Researcher: The target is a cupin type-1 domain-containing protein from Brassiceae.

Target sequence: MLLNLLLAFILLMGRVSSDPDPLQDYCVSPPLSPHQHIFLNGNLCKDPTKVTVSHFTTSALSKPGDTRANPFMTNVTLSTTANLPGLNTMGLTMGRIDFGASGVVPPHVHPRASEVTVCLDGVLLVGFVDTSVSSALAVSGLTSQNPGTQFVSMVSLDSKLQIPQDVLKRLYHINDQEGYVASIRKNLGG

Starting minibinder: MKLRYELFEYMGSYIVKIESDEGDRLFINLTPTERMKRLSERKLRRIAREILEIVQAYVEEKER

The predicted pose of the binder on its target:
């Protein structure tokens, strides 16, 4: 009697798993193909049998960017599915931000993400404008693999120029005539 | 006041810098769109020059 009950219990234990397996643990982005004619919100998945550890490794953020290449004296390098294919479908992006002396990241929003930033070297003033007096290094995490970046339409950093609203409207009218869609109009009420 | 412009790219946006001979700086962001990303450098420079002309005209009007 006890042996038969034990055997029945052992056989039933194999049926207790009710957790559905995930359809996909990973969706590693394949290389861009000129023969791909499928358009998706996101990247396609590589054959899972061909996924390797190297798809989840990148050194793209290990080197400083050239902060002297633009008038803002900053450089932002992002993790992407191109330099980190395993990032695809993970819902995040990492950024490296290099600041030169008096470097500035202009006011901006990420329409599809929140951002956490950590200063790793130097001193940053973080707010509406991110800036440093001397060189600095920061790392950010963003809650989307495609966060987007939308800069404020007009920034006067150290200008005595005061542009009235009617001049601003003419500037935005030029953008509209060329068929450019500027989020500026939405942000400024123009 | 005499103004000049510079067009540059920053984080996927095209920025027009307008600078005076007195060191004033104004930055105008041409918010990128799919259409704007396909435009030639020549066309973007034309837009930047038109923006400069509007700002220059305003400054000259104010100085009268």
């Amino acid at each position: 009697m006890l042996l038969n009950l034990l055997l029945a219990f052992i056989l039933l234990m194999g049926r207790v798993s009710s957790d559905p397996d995930p359809l996909q643990d990973y969706c590693v982005s394949p290389p861009l193909s000129p023969h791909q004619h499928i358009f998706l919100n996101g990247n396609l998945c590589k054959d899972p049998t061909k996924v390797t550890v190297s798809h989840f490794t990148t050194s793209a953020l290990s080197k400083p960017g050239d902060t002297r290449a633009n008038p803002f004296m900053t450089n932002v390098t992002l993790s992407t599915t191109a330099n980190l294919p395993g990032l695809n479908t993970m819902g995040l992006t990492m950024g490296r931000i290099d600041f030169g002396a008096s470097g500035v990241v202009p006011p901006h929003v990420h329409p599809r993400a929140s951002e956490v930033t950590v200063c790793l070297d130097g001193v940053l003033l973080v707010g509406f404008v991110d800036t440093s007096v001397s060189s600095a290094l920061a790392v950010s995490g963003l809650t989307s693999q495609n966060p987007g970046t939308q800069f404020v339409s007009m920034v006067s950093l150290d200008s005595k120029l005061q542009i009235p609203q009617d001049v601003l409207k003419r500037l935005y009218h030029i953008n509209d005539q060329e068929g450019y869609v500027a989020s500026i109009r939405k942000n400024l009420g123009g | 006041m005499k103004l000049r412009y510079e067009l540059f790219e920053y984080m996927g946006s095209y920025i027009v810098k307008i600078e005076s001979d007195e060191g004033d700086r104004l930055f105008i962001n041409l918010t990128p769109t799919e259409r704007m990303k396909r435009l030639s450098e020549r066309k973007l420079r034309r837009i930047a020059r038109e923006i400069l002309e509007i700002v220059q005209a305003y400054v000259e009007e104010k100085e009268r």

Every structure and binding effect here is computed, not measured.

The first mutant changes the binder's Y to L at position 10, in strand 1, and R to Y at position 46, in helix 2. What happens?

Modeller: The starting design, our reference, cannot be placed reliably on the target, so its contacts are unknown. The mutant is predicted to bind more weakly. Its placement is also uncertain, leaving no structural explanation.

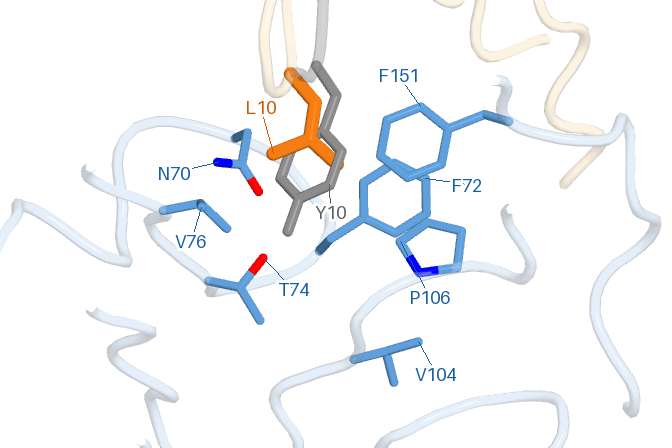
Y to L at position 10, with the old side chain gray, the new one orange, and target residues including F72, T74 and F151 blue. Each close-up shows one of several predicted models, with close polar atoms joined by dashes; the text goes by what most predictions agree on, which may be fewer bonds.

Researcher: What about S to N at position 13, in strand 2, with I to K at position 51, in helix 2?

Modeller: Again the old contacts are unknown. This mutant is predicted to bind far more tightly and becomes the reference. N13 hydrogen-bonds to target Q150 and the backbone of T149 and F151, while K51 lies against target L171 and bonds to its backbone. These hydrogen-bond donors may anchor two separate patches, though neither can be credited alone.

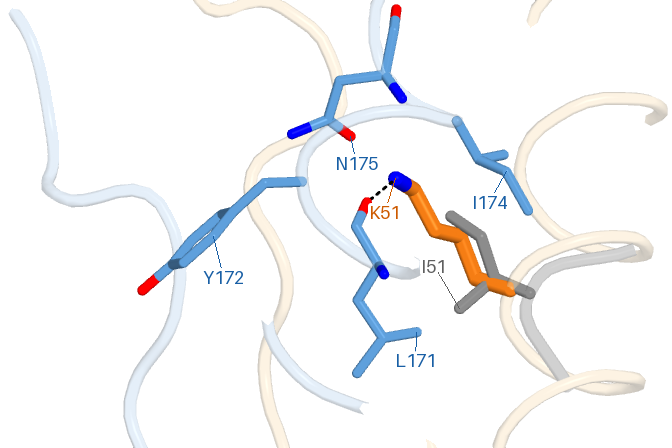
I to K at position 51, beside target L171, Y172, I174 and N175.

Researcher: And I to P at position 47, in helix 2?

Modeller: I47 has no lasting target contact. The mutation is predicted to be damaging. Proline makes no contact either, but lacks the backbone NH that a helix uses, so it probably disturbs the binder's fold.

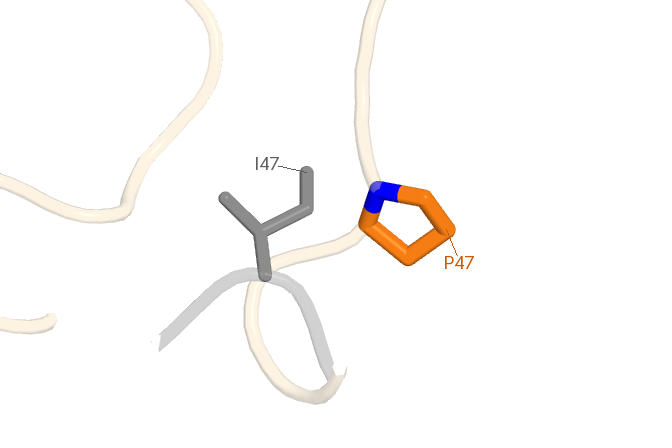
I to P at position 47, with the old binder overlaid on the new pose and no target residue near enough to draw.

Researcher: How does L to Y at position 30 fare?

Modeller: L30, in a loop, makes no consistent contact with the target. The mutant is predicted to bind more weakly. Tyrosine reaches target N175, but binder N13 loses its bond to the target F151 backbone. Other contacts come and go, so the cause is unclear.

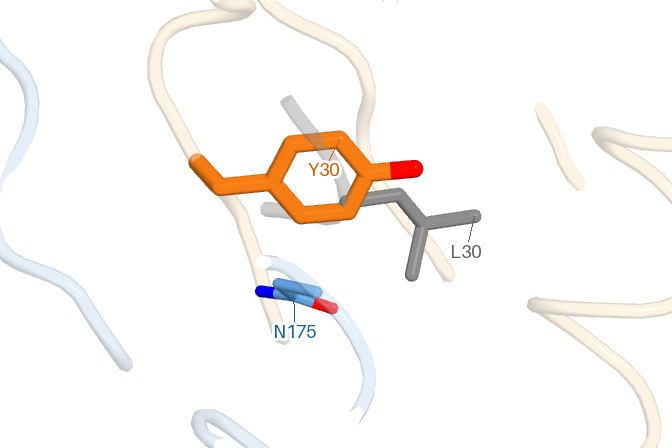
L to Y at position 30 near target N175, with the old binder overlaid on the new pose.

Researcher: Next is K to F at position 17, in strand 2.

Modeller: K17 rests against target P71. This mutation is predicted to be advantageous and joins the reference. Phenylalanine meets the same proline, and an aromatic face probably suits that nonpolar ring better than a flexible, charged chain does. Binder E6 also reaches P71, and binder D24 gains a hydrogen bond to target S159.

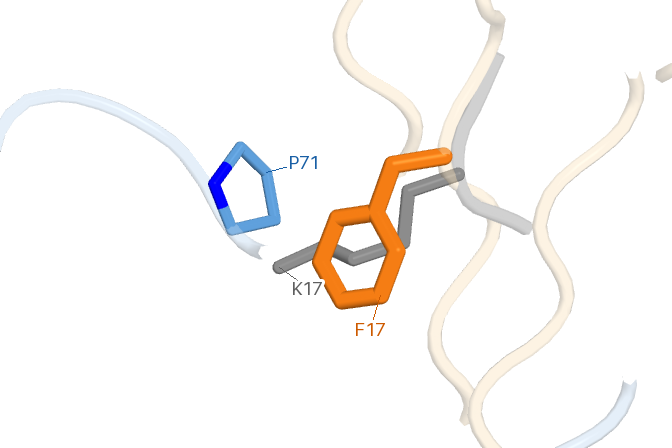
K to F at position 17, beside target P71.

Researcher: What of Y to H at position 10 with K to I at position 51?

Modeller: Y10 touches target N70, F72 and F151 and hydrogen-bonds to T74. K51 contacts target I174 and bonds to the L171 backbone. Together the mutations are predicted to be damaging. Histidine keeps only F72 and F151, and isoleucine, whose side chain cannot hydrogen-bond, loses touch with the target. Either loss could matter.

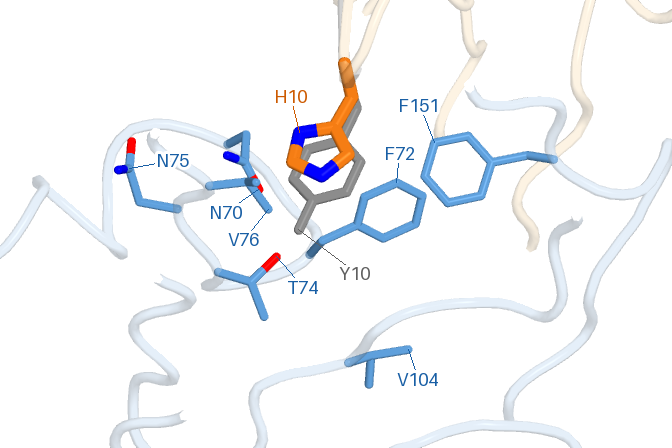
Y to H at position 10, among target residues including N70, F72, T74 and F151.

Researcher: And F to I at position 17 with D to N at position 24, in strand 3?

Modeller: F17 covers target P71, while D24 hydrogen-bonds to target S159 and the backbone of K160 and L161. The mutant is predicted to bind far more weakly. Isoleucine still meets P71, but asparagine only grazes target D158 and K160. That loop may prefer a carboxylate acceptor, though losing the aromatic ring could contribute.

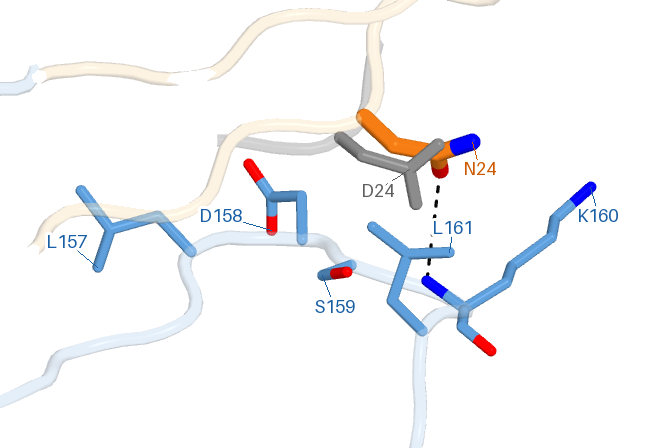
D to N at position 24, beside target L157 through L161.

Researcher: Suppose we pair F to V at position 17 with E to Y at position 34, in helix 1?

Modeller: F17 sits on target P71, and E34 just brushes target Q150. This pair is predicted to be severely damaging. Tyrosine finds no stable partner. Valine retains P71, but binder E6 and F8 lose target P71 and F72 respectively, so a small side chain may support this patch poorly. The two effects cannot be separated.

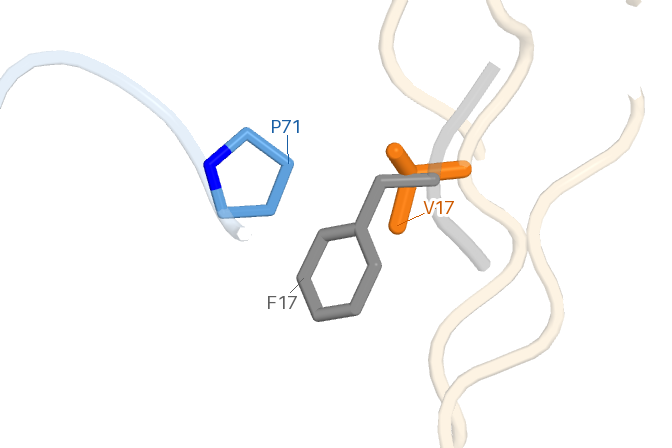
F to V at position 17, beside target P71.

Researcher: What about N to D at position 13 with R to E at position 25, in strand 3?

Modeller: N13 bonds to target T149, Q150 and F151. R25 pairs its backbone with target L157 and forms a salt bridge with D158. The mutant is predicted to bind much more weakly. D13 still touches F151 but loses the hydrogen bonds, plausibly because it lacks the amide donor. E25 loses the salt bridge and pairs with target S156 instead. Either mutation may be responsible.

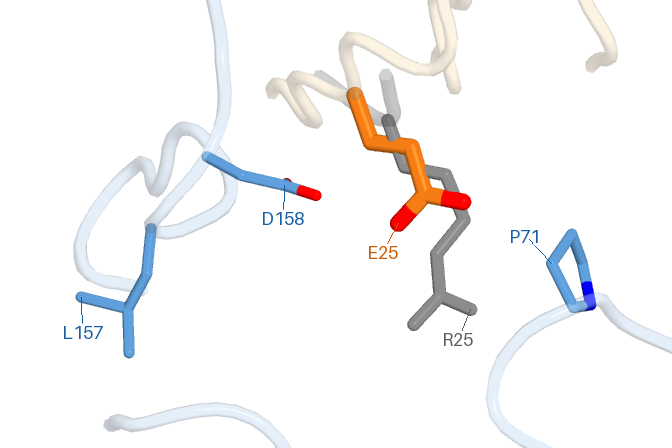
R to E at position 25, with target P71, L157 and D158.

Researcher: Next, I to W at position 15, in strand 2, and K to Q at position 37, in helix 1.

Modeller: I15 touches only target F72, and K37 bonds to target Q150 and the T149 backbone. Predicted to bind more tightly, this mutant becomes the reference. Tryptophan spans target F72, P106, F151 and V155, glutamine keeps the T149 bond, and binder E34 gains a salt bridge to target R112. Filling that hydrophobic patch is a plausible reason, although the mutations arrive together.

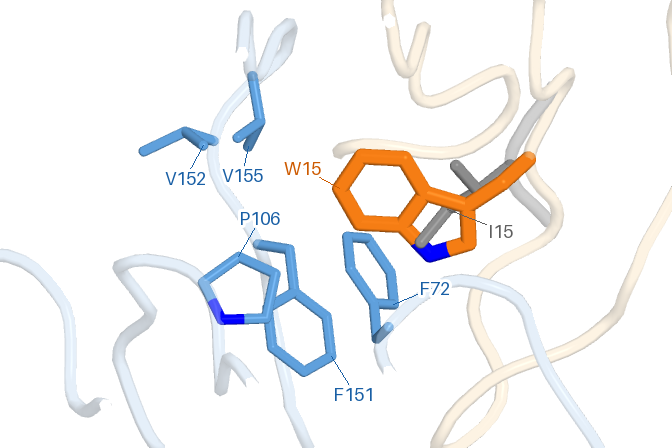
I to W at position 15, among target F72, P106, F151, V152 and V155.

Researcher: And W to I at position 15 with F to Y at position 17?

Modeller: W15 covers that patch, and F17 meets target P71. The combination is predicted to be strongly damaging. Isoleucine keeps only target F72, and binder N29 loses its bonds to the backbone of target F151 and V152. Tyrosine retains P71. Lost packing probably hurts, and the added hydroxyl may too.

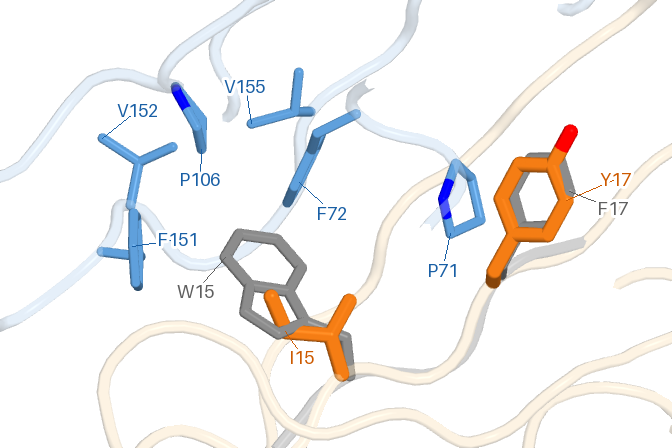
W to I at position 15 and F to Y at position 17, with target residues including P71, F72, P106 and F151.

Researcher: What if W to I at position 15 comes with I to L at position 28, in strand 3?

Modeller: W15 spans the same patch, while I28 lies against target M154 and L171. This mutant is predicted to bind more weakly. I15 again reaches only target F72, L28 trades target M154 for Y172, and binder R25 loses its pairing with target L157. Reduced packing at position 15 is a likely cost shared with the previous mutant.

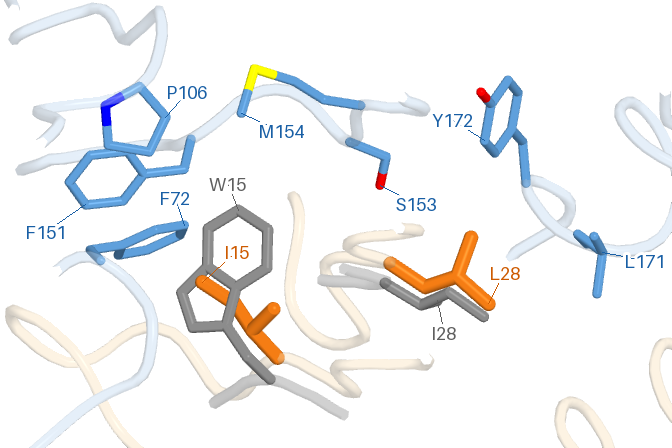
W to I at position 15 and I to L at position 28, with target residues including F72, M154, L171 and Y172.

Researcher: How about W to F at position 15 with E to G at position 34?

Modeller: Besides W15 on its patch, the reference has E34 contacting target R112 and Q150. The pair is predicted to be damaging. Phenylalanine holds target F72 and F151 but misses P106 and V155, and glycine gives up the E34 contacts. The smaller ring, the missing salt bridge or a looser helix could each contribute.

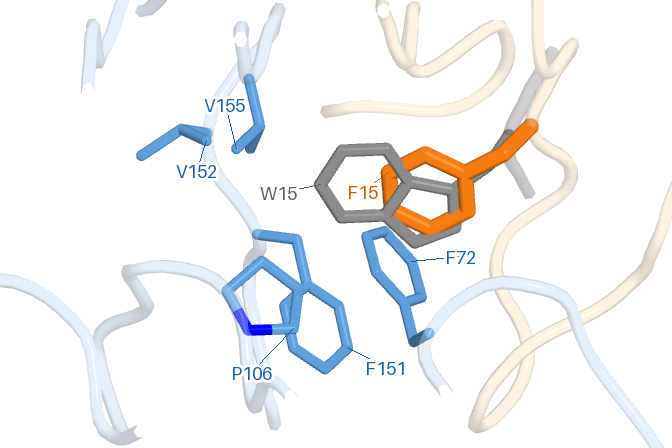
W to F at position 15, among target F72, P106, F151, V152 and V155.

Researcher: Then Y to F at position 10 with R to D at position 25?

Modeller: Y10 touches target N70, F72 and F151 and bonds to T74, while R25 engages target L157 and D158. These mutations are predicted to be tolerated, with little change, and the reference stays. Phenylalanine loses the hydrogen bond but adds target V76 and V105. Aspartate bonds to the backbone of L157 and D158. New contacts may offset the lost hydroxyl and salt bridge.

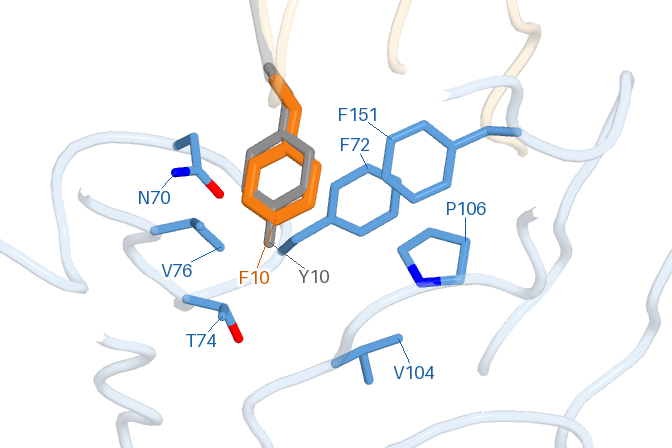
Y to F at position 10, among target residues including F72, T74, V76 and F151.

Researcher: What follows from L to F at position 30 with I to V at position 54, in helix 2?

Modeller: L30 now skims target N175, and I54 rests on target R170 and L171. The mutant is predicted to bind more weakly. Phenylalanine still only skims N175, while the shorter valine loses R170. Thinner packing against the target helix may matter, as may a bulky ring in the binder loop.

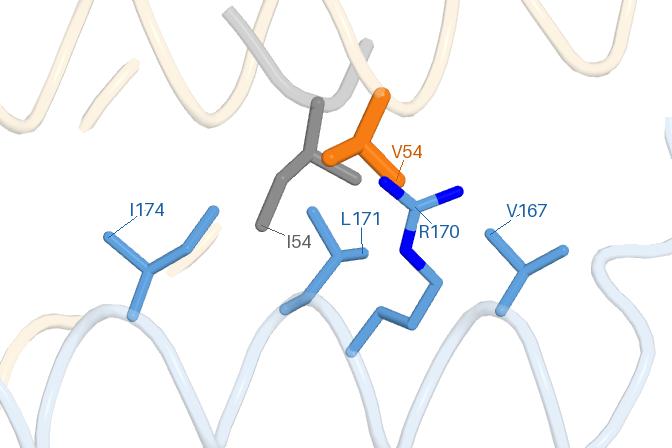
I to V at position 54, beside target V167, R170, L171 and I174.

Researcher: And I to L at position 47?

Modeller: I47 still has no persistent target partner. The mutant is predicted to bind about as tightly, so the reference is unchanged. Leucine has no partner either and, unlike proline, probably preserves the helix.

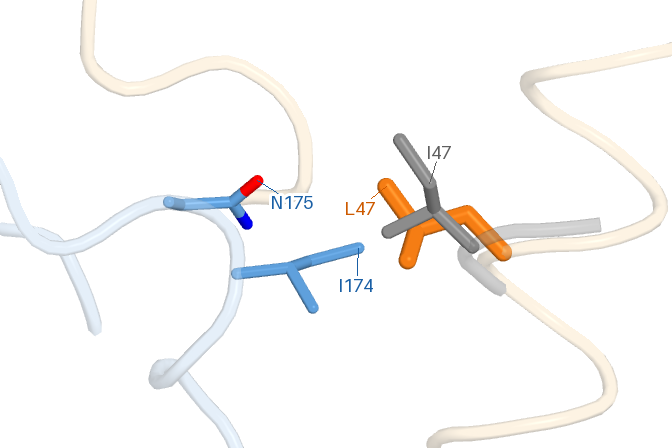
I to L at position 47, near target I174 and N175.

Researcher: What does R to K at position 25 do?

Modeller: R25 pairs with target L157 and forms the salt bridge to D158. The mutation is predicted to be tolerated, with no clear gain, and is not carried forward. Lysine keeps the L157 backbone bond and packing without the salt bridge, suggesting that the bridge adds little.

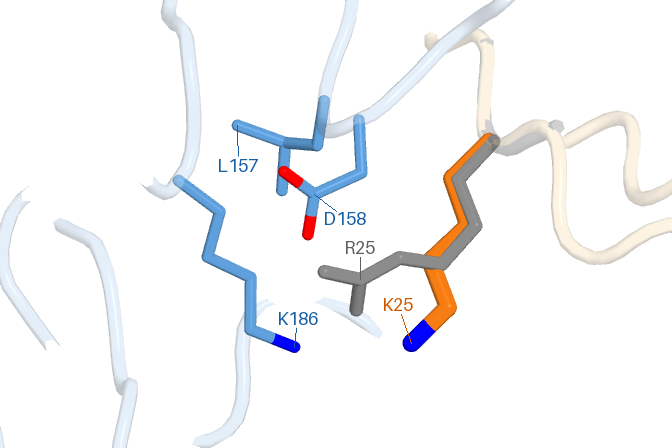
R to K at position 25, with target L157, D158 and K186.

Researcher: And V to K at position 55 with V to L at position 59, both in helix 2?

Modeller: V55 sits against target L171, and V59 lightly contacts target L161. This mutant is predicted to bind far more weakly. Lysine bonds to target S156 instead, leucine makes no lasting contact, and the binder shifts on the target. Putting a charge at a hydrophobic contact is a likely cause, though it is not tested alone.

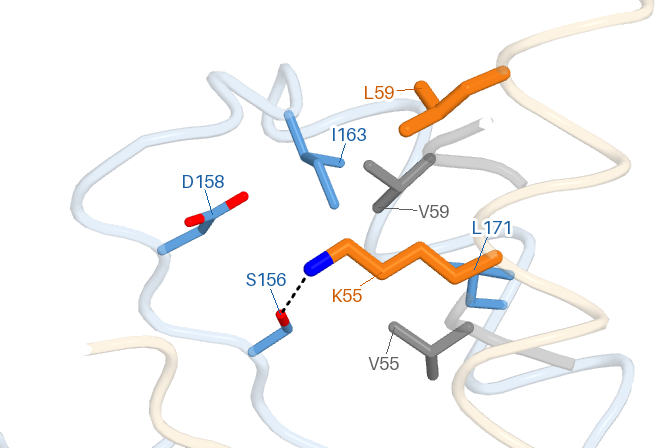
V to K at position 55 and V to L at position 59, with target S156, D158, I163 and L171 and the old binder overlaid on the new pose.

Researcher: Which design ranks highest overall?

Modeller: The one carrying N13, W15, F17, Q37 and K51. It is predicted to bind far more tightly than the start, with a confidently modelled interface.

Its sequence is: MKLRYELFEYMGNYWVFIESDEGDRLFINLTPTERMQRLSERKLRRIAREKLEIVQAYVEEKER

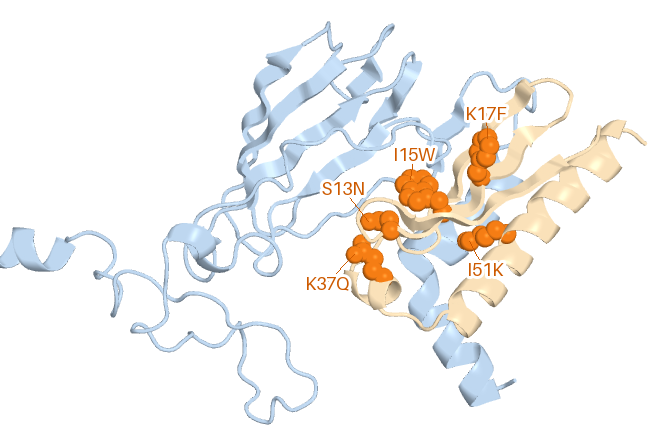
The final complex, with the target pale blue, the binder pale orange, and side chains that differ from the start as orange spheres.

Researcher: So what does this target want from a binder?

Modeller: The predictions favor aromatic side chains on its nonpolar surface: tryptophan at binder position 15 across target F72, P106, F151 and V155, phenylalanine at 17 on target P71, and tyrosine or phenylalanine at 10. They also favor polar groups that reach the target backbone, with donors at binder positions 13 and 51 and aspartate at 24, though that evidence comes from paired mutations.

Binder R25, F27 and N29 pair backbone to backbone with target L157, V155 and S153, and the charge at position 25 seems secondary. Binder I28, I54 and V55 supply hydrophobic packing around target L171.

The predictions disfavor proline at binder position 47 and tyrosine at 30. With less certainty about individual effects, they also argue against shrinking positions 15, 17 or 54, placing aspartate at 13, or putting lysine at 55.